# Reading an Interface: A Nanobody on an Acyl-CoA Thioesterase

## The surface being covered

The patch the binder covers is mixed. Greasy side chains (Val7, Ala9, Ile71, Ala73) line neighbouring strands of the target, with charged Arg8 and Glu11 among them. A helix offers the acid Glu42 at one edge, and loops bring in Met1, Tyr4 and Leu136 at another.

The target is an acyl-CoA thioesterase from Actinomycetota, possibly one domain of it. Such enzymes split the thioester bond that joins an acyl group to coenzyme A.

Target sequence: MDGYRLVRAQEVEFRDLDGLGHVNNAVYLNYLENAKVEYFREVVGAGSLETLGIVADVKIAFRSPAFFGEILAIGIRVGEVGTKSLRFDFEVRGPDERLIAEGSSVHVAFDYETREPVAVPGEWRRRIEAYEAESLATT

The binder is a nanobody, numbered sequentially along the chain shown. Its CDR3 lies over the strands and loops, and its CDR2 runs from the strands towards the helix.

Starting design: QVQLVESGGGLVQAGGSLRLSCAASGSNFSALSFGWYRQAPGKQRELVAAIQRDGRAVYADSVKGRFTLSRDNAKNTVYLQMNSLKPEDTAVYYCNVFGQPQYWGQGTQVTVSS

Structure prediction before any mutation:
Amino acid sequence: MDGYRLVRAQEVEFRDLDGLGHVNNAVYLNYLENAKVEYFREVVGAGSLETLGIVADVKIAFRSPAFFGEILAIGIRVGEVGTKSLRFDFEVRGPDERLIAEGSSVHVAFDYETREPVAVPGEWRRRIEAYEAESLATT
Amino acid sequence: QVQLVESGGGLVQAGGSLRLSCAASGSNFSALSFGWYRQAPGKQRELVAAIQRDGRAVYADSVKGRFTLSRDNAKNTVYLQMNSLKPEDTAVYYCNVFGQPQYWGQGTQVTVSS
């Protein structure tokens, strides 16, 4: 998974399938949500999805199907930190490395008490930018 | 750049057990996810199980309920406990970084006799 430091292993479960025996396209949104939570916990240290704010946009290209019993590799990263938003990029690959899905998701930082968008905290920006710039190689 | 060495393979009768070890050297073990793979003669290498940095493990259907994957961050080691072994489990077993595999080592041979 070139360009992705965080890669989540996702088992395809029977309940994930549509009537044709493939992973239901909507289920990829659930896989993505789990990966975003893991990213935020690992990179920022916050423990809940509510700190990610509101999803403003999701784009997914479906390149090939996934099947029951497969272990999928889900790469996730932040490709852009805006003033009030984050863009996650993602890629889903099968155990044979075939490209299953790819795309992006834009989140707007949000204060649920005031019900308003807020600036991405400076500490989040610093941690995300350091994480995405850092090599996986040992120093 | 993590270096991985597999050990613990051997000959076992069907129904028996083995525990494989994957010792890592280099830094950043706790930040990595790992996979165990196997390759039987004339077959492609296949992912058998993967373990995330938080210890959550996933398994291929062919080994569910029989294999258990765990990690010890203090020892920089990943373990694959293989129970109820079948002749079909005969293969060379490899460990690697999940999602961004490194060099494939020699692996460790597991042979299950009937």

Everything here is computed: structures and outcomes alike are a model's predictions of binding, and nothing has been measured. Each candidate is compared with the working design, the best so far.

## The tip of CDR3

Does Gln100Tyr make this binder a better binder? Gln100 sits near the end of CDR3. Its side chain hydrogen-bonds to the backbone of the target's Met1 and Tyr4 and rests against Leu136.

Prediction: no, a worse one. The working design stays as it is. The model gives no pose for Tyr100 that can be trusted, so its contacts can't be read. Perhaps the bulky ring fits poorly where a slim amide sat, but that is only a guess.

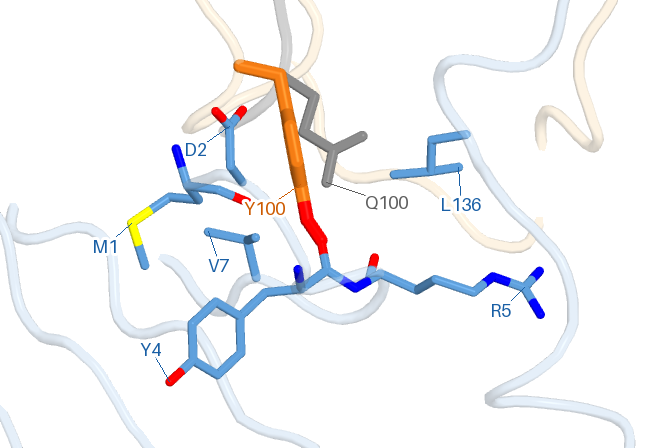
Gln100Tyr in close-up, with the old side chain in gray, the new one in orange and target residues including Met1, Tyr4 and Leu136 in blue. Throughout, dashed lines are the polar contacts of just the one model drawn; the description keeps to bonds found in a majority of the models.

What would you expect if Gln100Arg were applied to the binder and then tested against the target? The same glutamine is replaced, this time by a long, positively charged side chain.

Prediction: expect roughly unchanged binding, so the working design stands. Arg100 only grazes Met1 and Tyr4, and the binder's Gln52 loses its packing on Ala9. These thinner contacts don't explain why the candidate holds level.

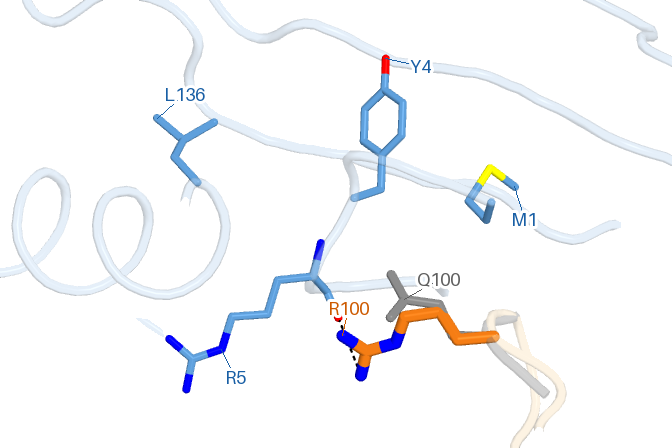
Gln100Arg in close-up, with target residues Met1, Tyr4, Arg5 and Leu136.

Is the interaction with the target likely to be reinforced by Gln100His? Here the amide gives way to a small ring that is both aromatic and polar.

Prediction: yes, likely reinforced, and His100 joins the working design. It hydrogen-bonds to the backbone of Tyr4 and packs against Val7 and Leu136. Elsewhere, the binder's Val2 reaches Ala137, Ser33 hydrogen-bonds to the backbone of Val7, and Phe98 now touches Arg8. A likely reason is that histidine can serve a polar backbone and a greasy neighbour at once.

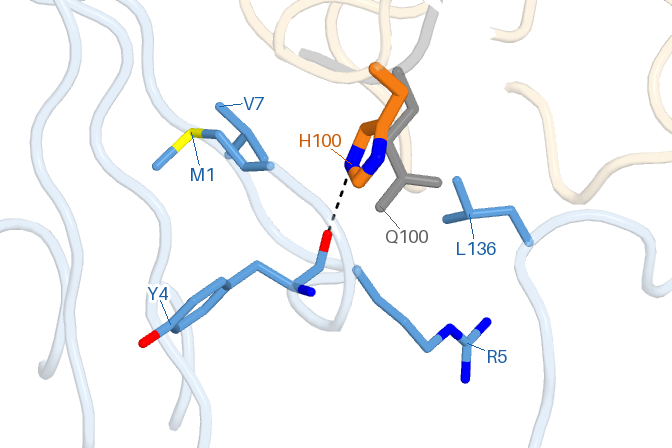
Gln100His in close-up, with target residues Met1, Tyr4, Arg5, Val7 and Leu136.

## CDR2, from the helix to the strands

Does Arg53Ser make this binder a better binder? Arg53, in CDR2, faces the target's helix, where it packs on Glu38 and Glu42 and forms salt bridges with both.

Prediction: no, it's no different, and the working design keeps Arg53. Ser53 hydrogen-bonds to Glu38 and packs on Glu42, while Val2, Leu47 and Pro101 each lose a contact farther off. The small hydroxyl probably makes up for much of the lost charge pairing by staying in touch with both acids.

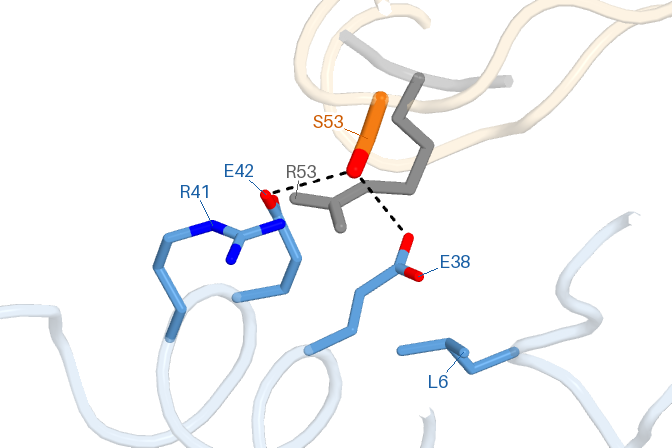
Arg53Ser in close-up, with target residues Glu38, Arg41 and Glu42.

What would you expect if Gly26Met, Gln52His and Tyr103Lys were applied together and then tested against the target? Gly26, in CDR1, lightly touches Leu136, Ala137 and Thr138. Gln52, in CDR2, packs on Ala9 and hydrogen-bonds to its backbone. Tyr103, in CDR3, packs on Leu136.

Prediction: expect far weaker binding, likely. The working design is unchanged. No dependable pose emerges for any of the three new residues. Lysine does give up an aromatic surface beside a leucine, which may hurt, but the three substitutions can't be told apart.

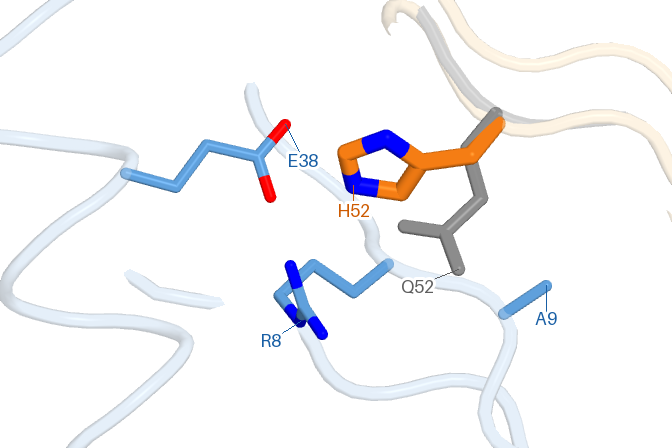
Gln52His in close-up, laid onto the earlier design's pose, with target residues Arg8, Ala9 and Glu38.

Is the interaction with the target likely to be reinforced by Val58Asp? Val58, in CDR2, packs on Glu11 and Ile71.

Prediction: no, likely badly undermined, and the working design keeps its valine. The model can't place Asp58 with confidence. The probable cause is that a negative charge replaces a greasy side chain beside Ile71 and close to Glu11, itself an acid.

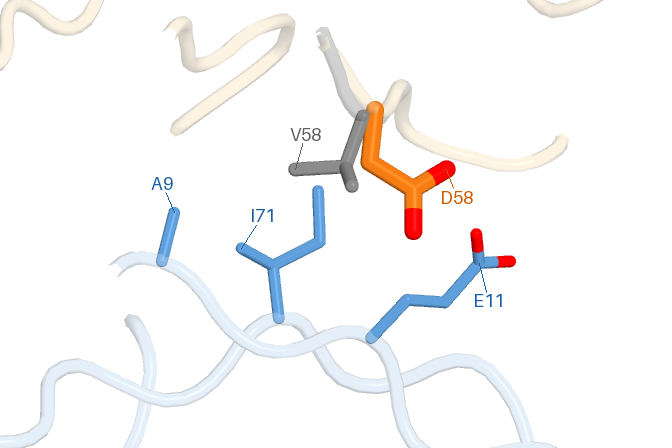
Val58Asp in close-up, laid onto the earlier design's pose, with target residues Ala9, Glu11 and Ile71.

Does the trio Ser27Arg, Ser33Thr and Pro101His make this binder a better binder? Ser27, in CDR1, barely meets Leu136 and Thr138. Ser33, also in CDR1, hydrogen-bonds to the backbone of Val7. Pro101, in CDR3, packs on Glu97.

Prediction: no, it's no different, and none of the three is carried forward. Arg27 finds no lasting partner, Thr33 keeps the bond to Val7, and His101 hydrogen-bonds to Glu97. Gln1 and His100 each pick up a contact while Leu47 loses one. Threonine shares serine's hydroxyl, which likely explains the bond it keeps.

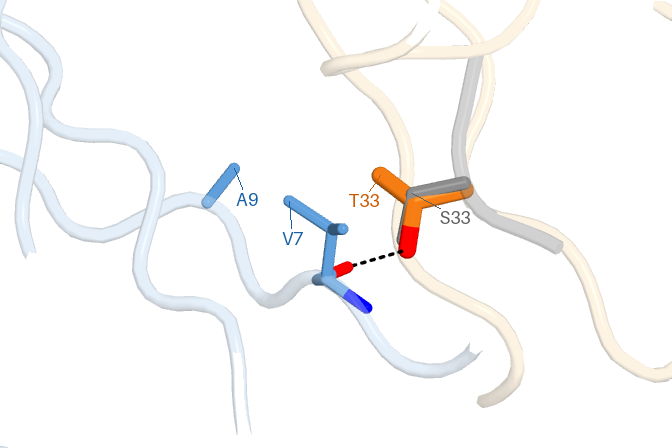
Ser33Thr in close-up, with target residues Val7 and Ala9.

What would you expect if Arg53Lys were applied to the binder and then tested against the target? The working design still has Arg53, paired with Glu38 and Glu42.

Prediction: expect weaker binding, likely, so Arg53 remains. Lys53 packs on Glu42 and forms a salt bridge with it, but Glu38 is left out. Contacts made by Val2, Leu47 and Phe98 also drop away. Keeping the positive charge is apparently not enough if only one of the two acids is engaged.

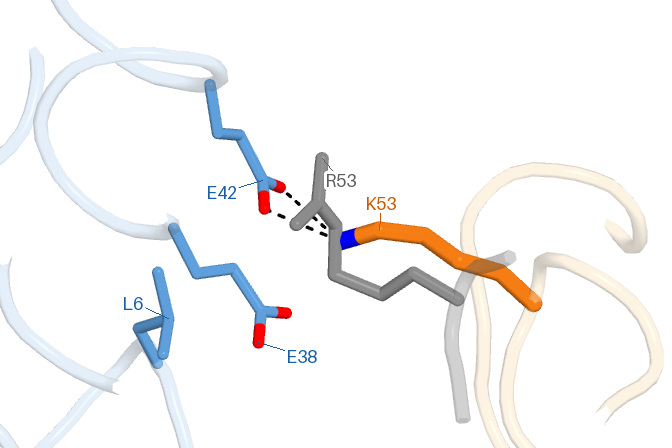
Arg53Lys in close-up, with target residues Glu38 and Glu42.

## The CDR3 ring over the strands

Is the interaction with the target likely to be reinforced by Phe98Ser? Phe98, in CDR3, spreads over Val7, Arg8, Ala9, Leu72 and Ala73.

Prediction: no, likely badly undermined, and the phenylalanine stays. No reliable pose is found for Ser98. Serine is small and polar, so it probably can't replace the broad greasy contact the ring makes with the strands.

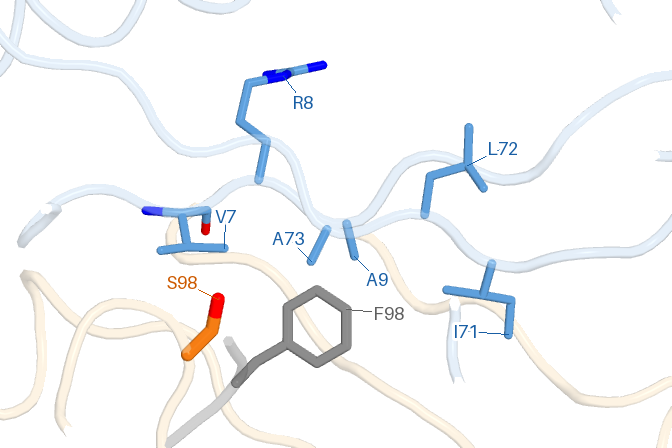
Phe98Ser in close-up, laid onto the earlier design's pose, with target residues Val7, Arg8, Ala9, Ile71, Leu72 and Ala73.

## CDR2 again, with CDR1 beside it

Does Gln52Asn make this binder a better binder? Gln52 packs on Ala9 and hydrogen-bonds to its backbone. Asparagine carries the same amide on a shorter side chain.

Prediction: yes, it does, and Asn52 enters the working design. It makes the same contacts with Ala9, while Leu47 and Pro101 each lose one elsewhere. The contacts therefore don't account for the gain.

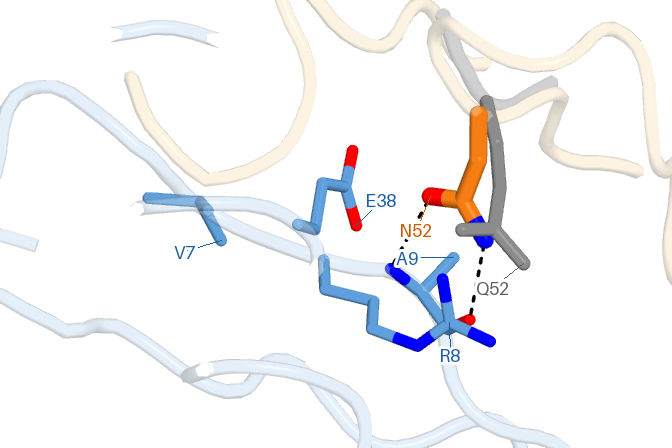
Gln52Asn in close-up, with target residues Val7, Arg8, Ala9 and Glu38.

What would you expect if Ser33Ala, Arg53Ser and Tyr59Lys were applied together and then tested against the target? Ser33 hydrogen-bonds to the backbone of Val7. Arg53 packs on Glu38 and Glu42, with a salt bridge to Glu42. Tyr59, in CDR2, just brushes Ile71.

Prediction: expect stronger binding, probably, and all three join the working design. Ser53 hydrogen-bonds to both Glu38 and Glu42, while Ala33 and Lys59 make only faint contacts. Asp54 gains a salt bridge with Arg8, Phe98 reaches Ile71 and His100 reaches Met1, though Val2, Gly26 and Tyr103 each lose a contact. The new pairing of opposite charges may help. Arg53Ser alone held level in an earlier design, so the credit can't be assigned to any one substitution.

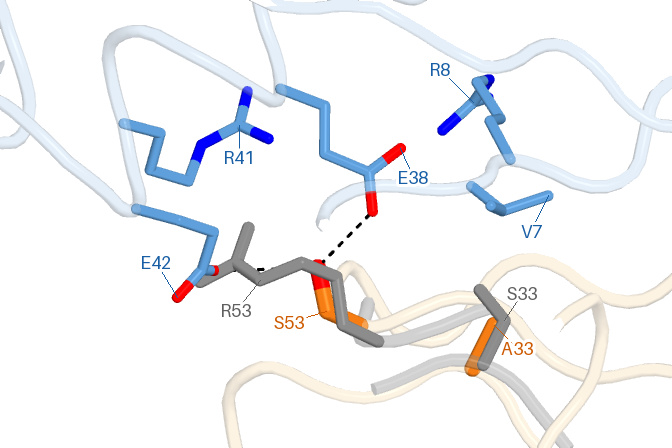
Arg53Ser and Ser33Ala in close-up, with target residues Val7, Arg8, Glu38, Arg41 and Glu42.

Is the interaction with the target likely to be reinforced by Leu32Ile, Asp54Glu and Val97Ile together? Leu32, in CDR1, barely reaches Leu136. Asp54, in CDR2, holds its salt bridge with Arg8. Val97, in CDR3, has no steady contact with the target.

Prediction: no, likely undermined, and the working design stays put. Glu54 forms salt bridges with Arg8 and Arg41 but also comes near Glu38, another acid. That repulsion may offset the extra pairing, though the other two substitutions could matter too.

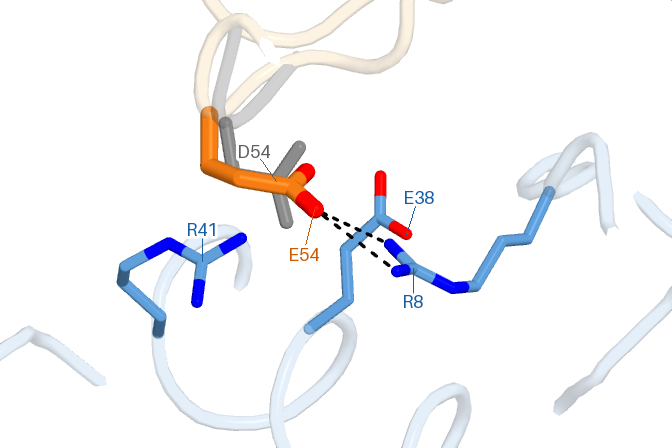
Asp54Glu in close-up, with target residues Arg8, Glu38 and Arg41.

Does Arg56Leu make this binder a better binder? Arg56, in CDR2, only skims Arg8.

Prediction: no, it's no different, and Arg56 stays. Leu56 skims Arg8 in the same way. With so little contact before or after, there is probably little to win or lose here.

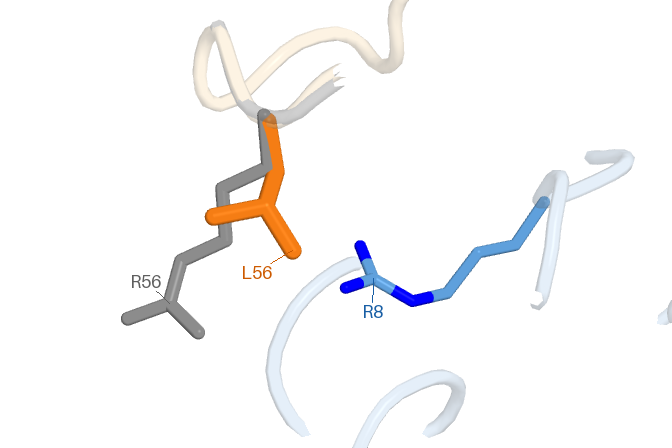
Arg56Leu in close-up, with target residue Arg8.

## Back to the tip of CDR3

What would you expect if His100Arg were applied to the binder and then tested against the target? His100 now packs on Met1, Val7 and Leu136 and hydrogen-bonds to the backbone of Tyr4.

Prediction: expect roughly unchanged binding, so the histidine is kept. Arg100 shifts to Arg5, packing on it and hydrogen-bonding to its backbone, and still touches Val7. The new contacts probably offset the lost ones, even with two positive side chains close together.

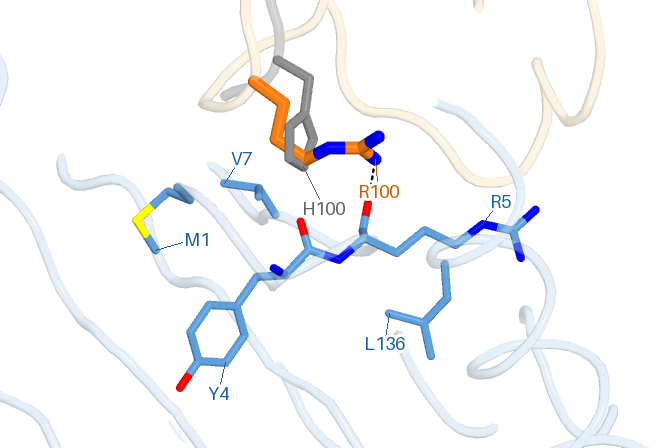
His100Arg in close-up, with target residues Met1, Tyr4, Arg5, Val7 and Leu136.

## The start of CDR2

Is the interaction with the target likely to be reinforced by Ala50Pro? Ala50 barely meets Ala9.

Prediction: no, likely undermined, and Ala50 stays. Pro50 actually packs on Ala9 and Ile71, and Ala31 gains Glu42. However, Lys64, in the framework, loses its salt bridge with Glu11. That lost charge pair may outweigh the added packing.

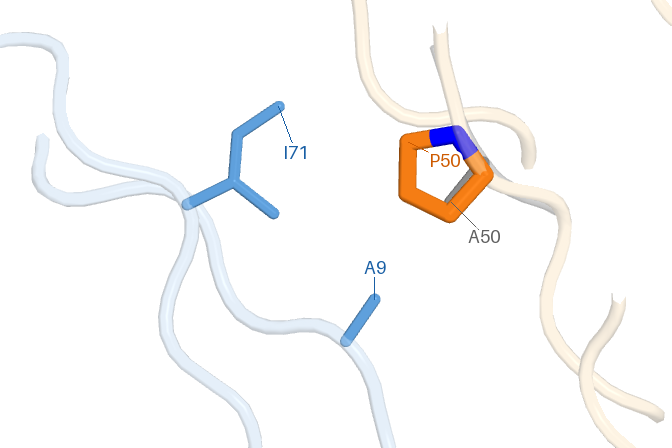
Ala50Pro in close-up, with target residues Ala9 and Ile71.

The best design overall is therefore the one carrying Gln100His, Gln52Asn, Ser33Ala, Arg53Ser and Tyr59Lys. It is predicted to bind far better than the starting design.

Final design: QVQLVESGGGLVQAGGSLRLSCAASGSNFSALAFGWYRQAPGKQRELVAAINSDGRAVKADSVKGRFTLSRDNAKNTVYLQMNSLKPEDTAVYYCNVFGHPQYWGQGTQVTVSS

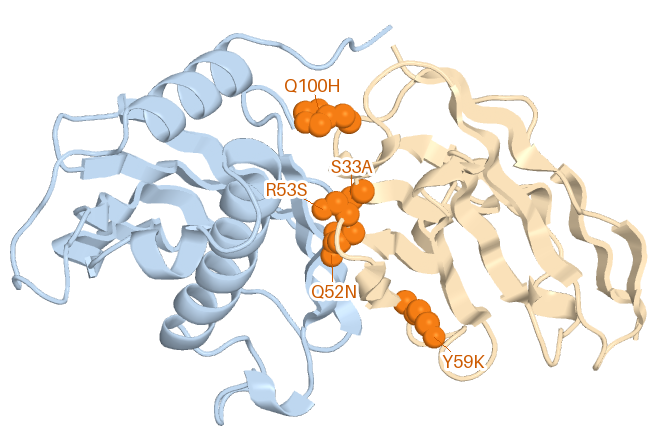
The whole final complex, with the target in pale blue, the binder in pale orange and the side chains that differ from the start as orange spheres.

## What this target wants from a binder

The predictions favor a greasy centre with polar, well-matched edges. Over the strands, position 98 wants a large aromatic ring and position 58 a greasy side chain; a small polar residue at the first or an acid at the second is predicted to cost a great deal.

At position 100, histidine is favored over glutamine. Arginine roughly holds level with whichever of the two it replaces, and tyrosine looks poor.

Facing the helix, position 53 does best with a side chain that engages both Glu38 and Glu42. Serine suits, at least alongside its companions, while lysine falls short. At position 52, asparagine is preferred to glutamine for reasons the contacts don't show, and histidine remains doubtful because it was only tried with other substitutions.

Charge needs matching: Asp54 opposite Arg8 and Lys64 opposite Glu11 look worth keeping. The case against glutamate at 54 is uncertain, since it too came in company. Proline at 50 is best avoided, whereas position 56 appears tolerant.